A binder for this bacterial BolA family transcriptional regulator faces a chemically mixed site, where helices, strands and loops bring charged, aromatic and aliphatic side chains close together. It must find a fit without burying polar groups that lack partners. Every structure and outcome here comes from computation, and no affinity has been measured.

The target sequence: METKLREAFQPTRLVIENVSGRHAGHASSPGTGESHFNALVVSEHFQGKSRVLRHRMVYEVLAEEIAGPIHALSLTLLAPGED

The starting nanobody: QVQLVESVGGLVQPGDSLRLSCAASGPRADETSMAWFRQVPGKEREFVSHINAIGITKYADSVEGRFTISRDSAKRTVYLQMNTLAPEDTAAYYCAATRIFFIKDFPESDYDSWGQGTLVTVSS

The two are predicted to dock like this:
Amino acid sequence: METKLREAFQPTRLVIENVSGRHAGHASSPGTGESHFNALVVSEHFQGKSRVLRHRMVYEVLAEEIAGPIHALSLTLLAPGED
Amino acid sequence: QVQLVESVGGLVQPGDSLRLSCAASGPRADETSMAWFRQVPGKEREFVSHINAIGITKYADSVEGRFTISRDSAKRTVYLQMNTLAPEDTAAYYCAATRIFFIKDFPESDYDSWGQGTLVTVSS
Repeated sequence: METKLREAFQPTRLVIENVSGRHAGHASSPGTGESHFNALVVSEHFQGKSRVLRHRMVYEVLAEEIAGPIHALSLTLLAPGED
Repeated sequence: QVQLVESVGGLVQPGDSLRLSCAASGPRADETSMAWFRQVPGKEREFVSHINAIGITKYADSVEGRFTISRDSAKRTVYLQMNTLAPEDTAAYYCAATRIFFIKDFPESDYDSWGQGTLVTVSS
């Protein structure tokens, strides 16, 4: 996840937080830690882009992770100067 | 906090259609992902349908092809069009919302805002 976001967006700020341990998470996938992530991405690539378009851009970059190991993903997607 | 208000449900016959709505209010209500769950008394809430902030929809296998989730252009109201209703669709239907962009398997614990529920009864 981190490598793909860095390659796609060259973020000026990138914070990825695994929050699975903070939630009384569903054990719907027994034997594996489910992956609830919060990702903050600050990138010039988001300048002038709507929130919907920013989310779509990240969805396309992370399609494999979304289809695979990520159980839940929350996004904060900003242009520089918006944070 | 997003607040959710469901429409009135109803009593219908097998094969009928019914449309539920859920109005969302509060800060950033248009940026949430929204869903419908249902519950038969004595059972856990089960996932029915989900629409995320970019309009991607998902359905439980039991309702796919019969139910359609949609959202108005202002993204403050979600609808559930229920076609070809059967007695097994009888339940309390709940609207739910979350700021989580992507959710796998749609566990109820990932939704942090809930409506009060509305009863749909399909006569047997």

Residues are numbered sequentially along each chain, not by an antibody scheme. All mutations are in the nanobody's binding loops, CDR1 to CDR3. Each variant is built on and compared with the reference, the best design so far. The first reference is the starting nanobody, which has no reliable modelled pose.

What happens with Ala53→Arg in CDR2 plus Phe101→Gln and Ser109→Asp in CDR3?

Prediction: The variant is expected to bind more weakly. These mutations add charge and remove an aromatic ring, but neither design docks convincingly, so contacts cannot explain the difference.

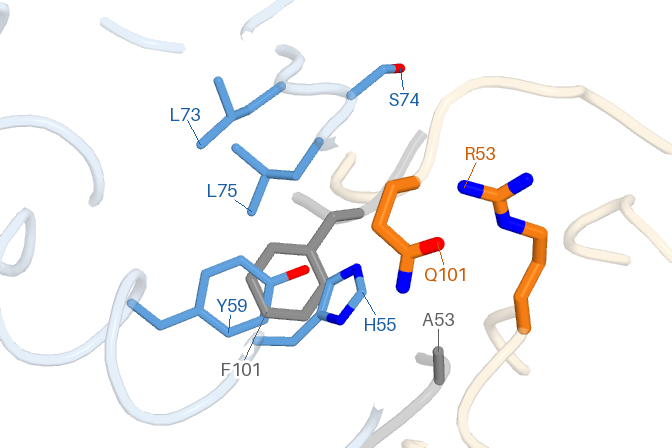
Phe101→Gln and Ala53→Arg with target His55, Tyr59 and Leu73 to Leu75; close-ups show old side chains gray, new ones orange and target residues blue. These views use one predicted model apiece and draw its polar contacts as dashes; the text goes by what most predictions agree on, which may be fewer bonds.

What about Met34→Ile in CDR1 with Phe102→Val and Ile103→Met in CDR3?

Prediction: Binding is predicted to be far tighter, and this becomes the reference. A defined pose emerges, with Val102 against target Ile66 and Leu73 and hydrogen-bonded to Leu73 backbone to backbone. Met103 only grazes target His71, and Ile34 has no lasting contact. Valine's compact shape and preference for extended backbones may help, though its effect is not isolated.

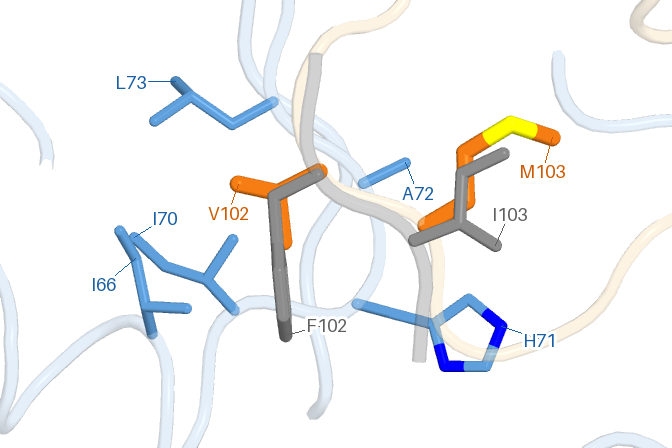
Phe102→Val and Ile103→Met with target Ile66 and Ile70 to Leu73.

How do Asp30→Glu in CDR1 and Asp110→Ser in CDR3 affect the complex?

Prediction: They are predicted to stabilize it, and both are kept. Glu30 brushes target Arg51 and Val52 as aspartate did, while Ser110 gives up Asp110's hydrogen bond to target His23. Glutamate's longer reach might suit the arginine, but the contacts show no clear gain.

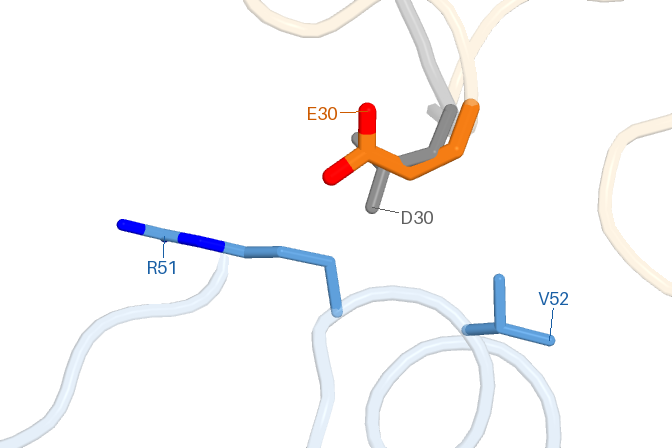
Asp30→Glu with target Arg51 and Val52.

What follows from Ile34→Val in CDR1 and Phe101→Leu in CDR3?

Prediction: Weaker binding is predicted, so the reference stands. Phe101 lies against target His55, Tyr59 and Leu75; leucine retains only His55, along with the backbone bond to target Leu73. Binder Lys104 also loses its packing on target Ile70. Binder position 34 stays out of steady contact, making the lost ring the likelier cause.

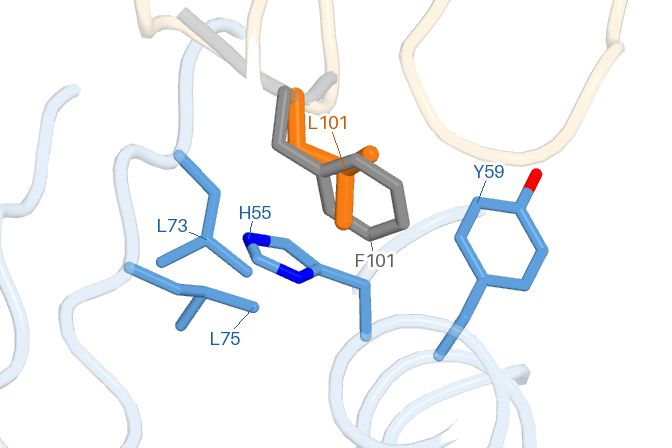
Phe101→Leu with target His55, Tyr59, Leu73 and Leu75.

What if CDR1 takes Arg28→Leu and Ala29→Val?

Prediction: This variant is modelled to bind more tightly and becomes the reference. Arg28 skimmed target Leu75 and Thr76, and neither new residue makes a persistent contact. Binder Val102 and Lys104 even lose packing on target Leu73 and Ile70, respectively. The contacts leave the gain unexplained.

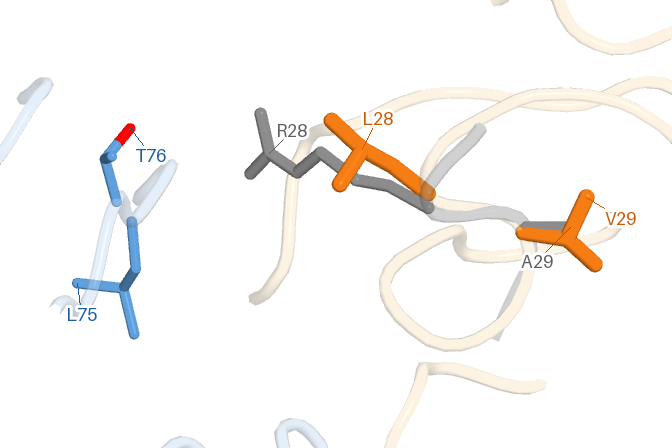
Arg28→Leu and Ala29→Val with target Leu75 and Thr76.

How does Ile54→Thr in CDR2 fare alongside Phe101→Leu and Met103→Tyr in CDR3?

Prediction: The set is predicted to destabilize the complex greatly and is discarded. No reliable pose remains. Ile54 had rested on target His55, Arg56 and Tyr59, so shrinking both it and Phe101 plausibly strips cover from the same helix. Tyr103 adds bulk where methionine scarcely met target His71.

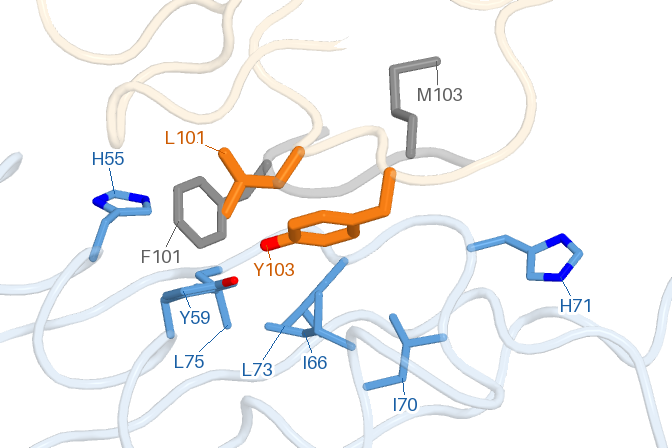
Phe101→Leu and Met103→Tyr with target His55, Tyr59, His71 and Leu73.

What comes of combining Glu30→Asp, Phe101→Leu and Val102→Phe?

Prediction: Much weaker binding is expected, and the reference is unchanged. The pose becomes uncertain. Val102 had fitted against target Tyr59 and Ile66, where a ring may be too large; the undocked starting design also has Phe102. The other mutations could contribute.

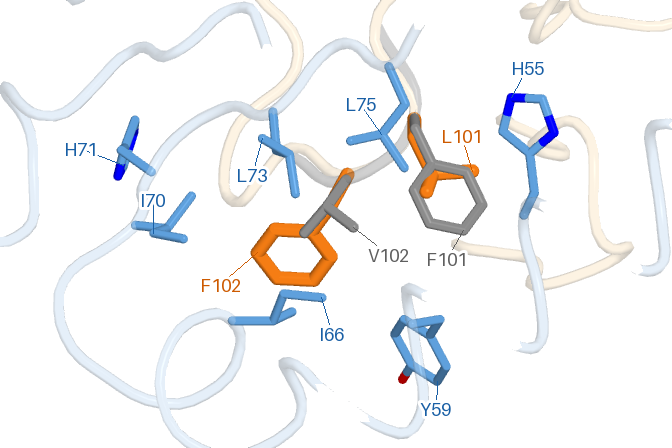
Val102→Phe and Phe101→Leu with target His55, Tyr59, Ile66 and Leu73.

Within CDR3, what do Arg99→Lys and Phe101→Leu do?

Prediction: They are predicted to weaken binding sharply and are dropped. Lysine, like arginine, just reaches target Ser74. Leu101 holds target His55, Leu75 and the Leu73 backbone bond but again misses Tyr59, although binder Val102 regains packing on Leu73. A flat ring probably spans this surface better than a branched chain.

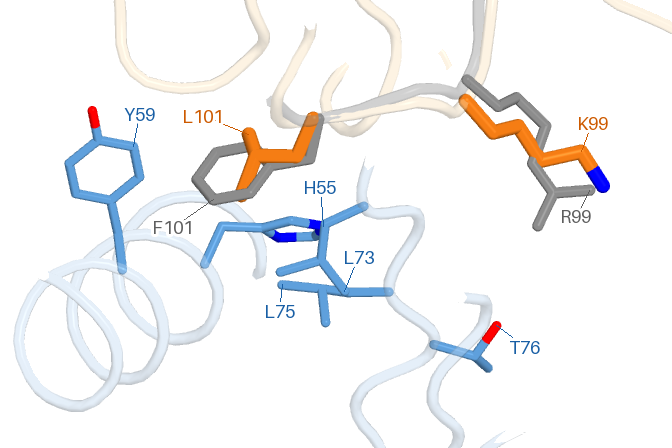
Phe101→Leu and Arg99→Lys with target His55, Tyr59, Leu73 and Leu75.

What is the effect of Ala53→Ser in CDR2 with Val102→Arg and Lys104→Leu in CDR3?

Prediction: The modelled complex is strongly destabilized, and none is retained. No dependable pose is found. Lys104 had hydrogen-bonded to the backbone of target Ile66, Gly68 and Ile70, which leucine's side chain cannot do, while Arg102 brings charge to a largely nonpolar spot. Either could matter more than replacing Ala53, which hardly met target Val52.

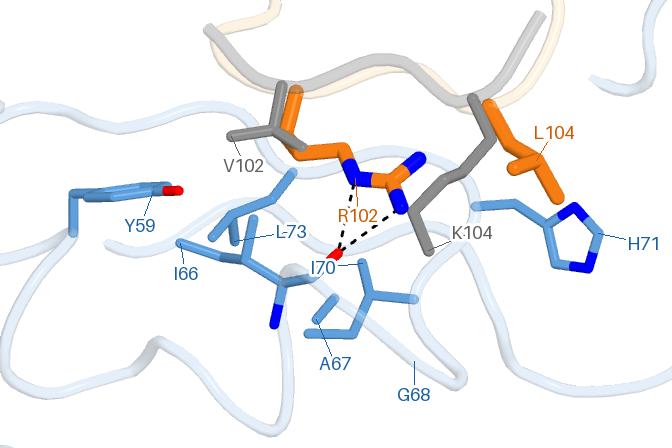
Val102→Arg and Lys104→Leu with target Tyr59, Ile66, Gly68, Ile70 and His71.

How does the interface respond to Ile54→Val and Ile56→Thr in CDR2 and Ile100→Val in CDR3?

Prediction: The variant is predicted to bind far more weakly and is set aside. Val54 keeps target His55 and Arg56 but loses Tyr59, which Thr56 now only brushes. Binder Val102 also shifts from Tyr59 to target Leu73, while Val100 still meets target Ala72. Uncovering the tyrosine is a likely cost.

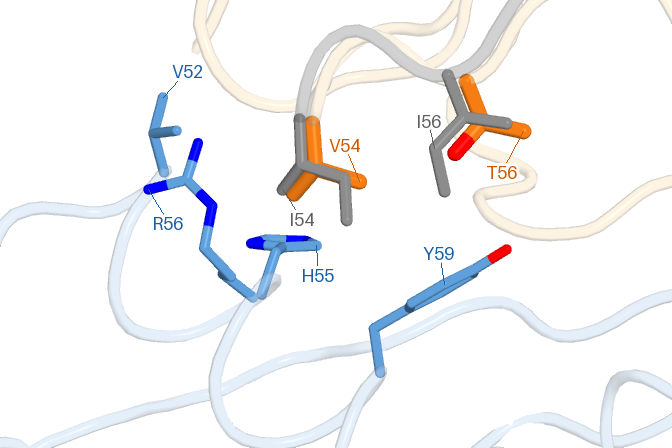
Ile54→Val and Ile56→Thr with target Val52, His55, Arg56 and Tyr59.

Where do Glu30→Leu, Arg99→Ser and Ile100→Tyr lead?

Prediction: They bring a large predicted loss of stability, so the reference holds. Tyr100 extends isoleucine's contact with target Ala72 to Leu73 and Ser74, and Ser99 still grazes Ser74. However, Leu30 loses the light touch on target Arg51 and Val52, and binder Val102 trades target Tyr59 for Leu73. Broader contact at one position need not improve the whole.

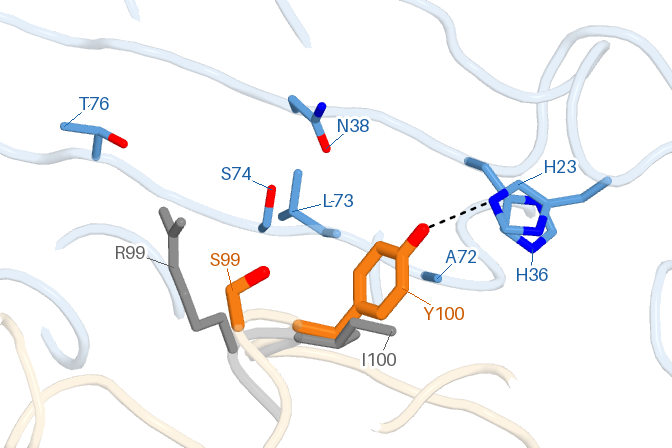
Ile100→Tyr and Arg99→Ser with target His36 and Ala72 to Ser74.

What results from Glu31→Asp in CDR1 paired with Ile100→Val?

Prediction: Binding is expected to be much weaker, and the pair is rejected. Asp31 still lies against target Arg51 and His55 but lacks glutamate's salt bridge to Arg51. Val100 keeps target Ala72, and binder Lys104 regains target Ile70. The missing bridge or the smaller side chain at 100 could be responsible.

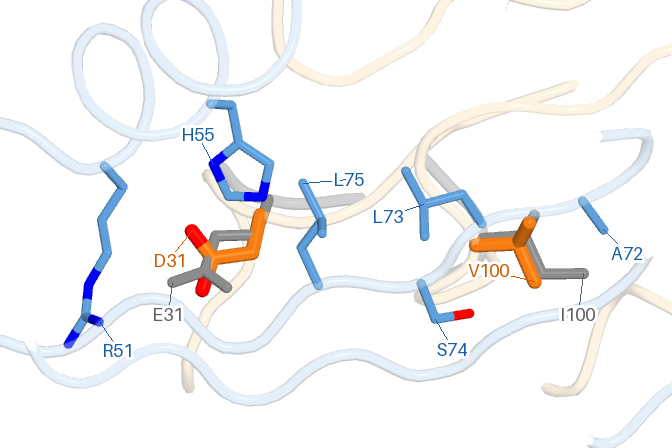
Glu31→Asp and Ile100→Val with target Arg51, His55 and Ala72.

What do Thr32→Leu in CDR1, Ile56→Met in CDR2 and Asp105→Ser in CDR3 bring?

Prediction: Tighter binding is predicted, making this the reference. Met56 packs against target Tyr59 as isoleucine did, and position 32 stays without steady contact. Ser105 newly brushes target Glu34, so removing the aspartate may ease charge repulsion. Binder Lys104 gains packing on target Ile70 while Val102 loses Tyr59. No single mutation can be credited.

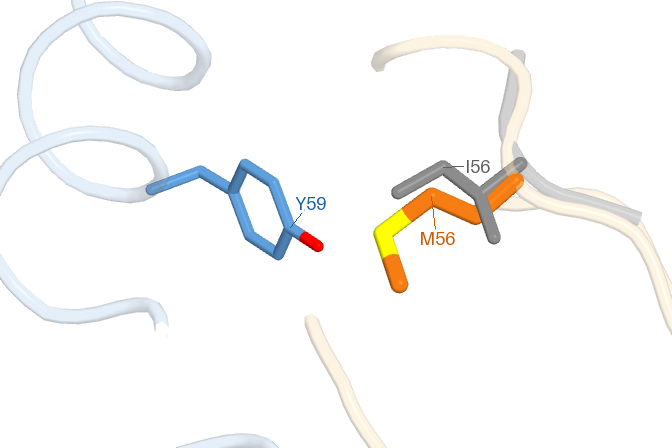
Ile56→Met with target Tyr59.

How do Arg99→Tyr and Phe101→Gly compare?

Prediction: This variant is modelled to bind much more weakly and goes no further. Gly101 keeps the backbone bond to target Leu73 and adds one to Tyr59, but the ring's packing on target His55, Tyr59 and Leu75 disappears. Tyr99 loses the faint contact with target Ser74, and binder Val102 returns to Tyr59. Backbone bonding apparently cannot replace the ring.

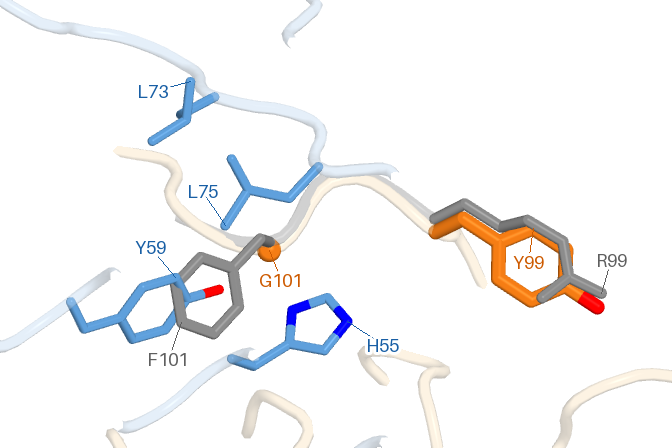
Phe101→Gly and Arg99→Tyr with target His55, Tyr59, Leu73 and Leu75.

What happens when Leu28→Phe and Glu30→Asp accompany Phe101→Tyr?

Prediction: Severe destabilization is predicted, and the reference remains. The variant has no trustworthy pose. In the reference, Glu30 packs against target Arg51 and Leu28 grazes it. Altering those residues may disturb that edge, or tyrosine's hydroxyl may fit poorly where Phe101 sat.

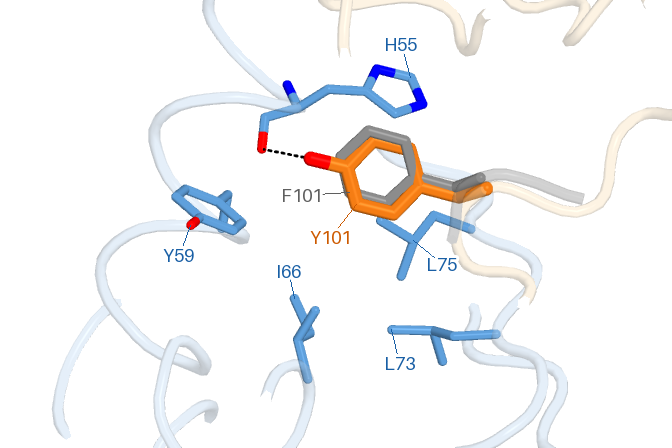
Phe101→Tyr with target His55, Tyr59, Ile66, Leu73 and Leu75.

What about Glu31→Asp together with Ser105→Asn?

Prediction: Predicted binding is essentially unchanged, and the reference is kept. This time Asp31 preserves the salt bridge to target Arg51 and the contact with His55, though it no longer packs on Arg51. Asn105 leaves target Glu34; binder Ala53 gains target His55 as Lys104 loses packing on target Ile70. Aspartate thus seems tolerable, casting more suspicion on Ile100→Val in the earlier pairing.

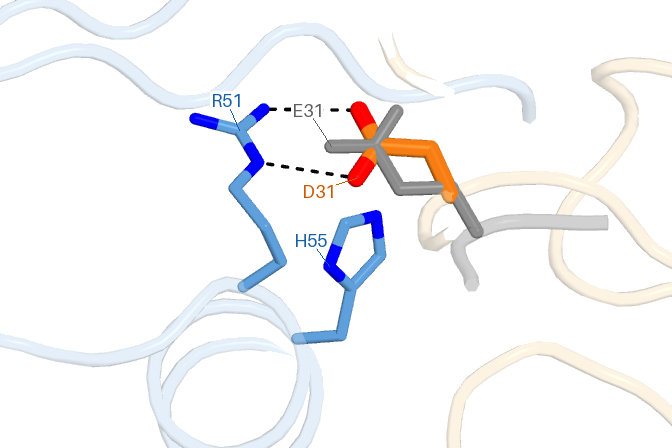
Glu31→Asp with target Arg51 and His55.

What do Val102→Leu and Ser105→Gly do to the complex?

Prediction: They are expected to destabilize it markedly and are not adopted. No credible pose survives. Leucine may crowd valine's place against target Ile66 and Leu73, while glycine, replacing a serine that barely met target Glu34, may loosen the loop.

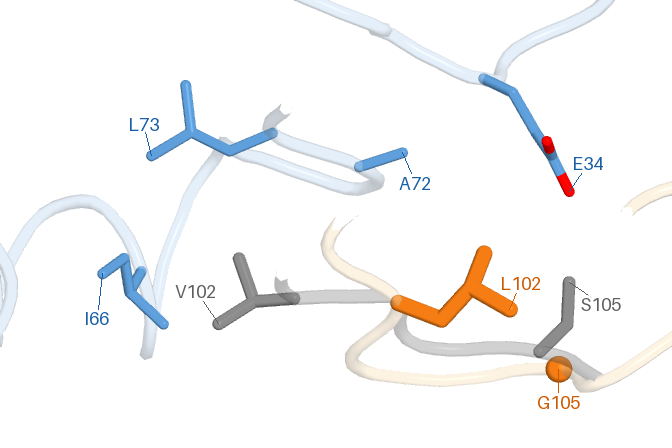
Val102→Leu and Ser105→Gly, overlaid on the reference pose, with target Glu34, Ile66, Ala72 and Leu73.

The best design is the variant that introduced Thr32→Leu, Ile56→Met and Asp105→Ser. It also carries Arg28→Leu, Ala29→Val, Asp30→Glu, Met34→Ile, Phe102→Val, Ile103→Met and Asp110→Ser. It has a confidently modelled interface and is predicted to bind far more tightly than the start.

Its sequence: QVQLVESVGGLVQPGDSLRLSCAASGPLVEELSIAWFRQVPGKEREFVSHINAIGMTKYADSVEGRFTISRDSAKRTVYLQMNTLAPEDTAAYYCAATRIFVMKSFPESSYDSWGQGTLVTVSS

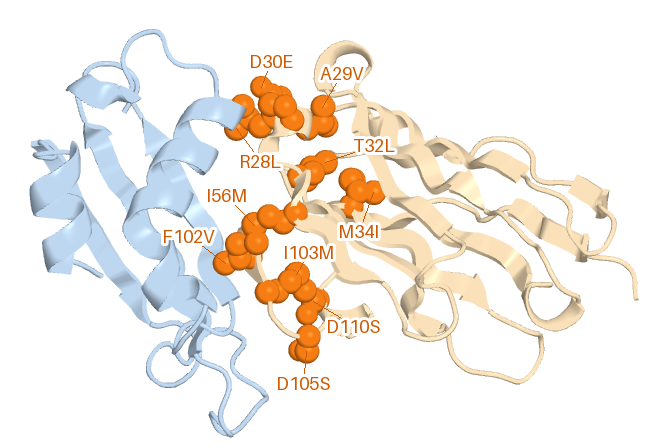
The final complex, with the target pale blue, the binder pale orange and side chains that differ from the start as orange spheres.

For this target, the predictions favor a CDR3 whose backbone pairs with target Leu73 and His71. Along it, they favor Ile100 against target His36 and Ala72, Phe101 across target His55, Tyr59 and Leu75, and a compact Val102 against target Ile66 and Leu73. Lys104 supplies hydrogen bonds to the target backbone at Ile66, Ala67, Gly68 and Ile70.

In CDR2, they favor sizeable nonpolar side chains, with Ile54 on target His55, Arg56 and Tyr59, and methionine or isoleucine at 56 on that tyrosine. In CDR1, they favor acids beside target Arg51: Glu30 for packing and a residue at 31 that makes the salt bridge.

Since mutations come in groups, the cautions are inferences. The predictions argue against replacing binder Phe101 or Lys104, enlarging or charging position 102, shortening positions 30, 54 or 56, and putting valine or tyrosine at 100.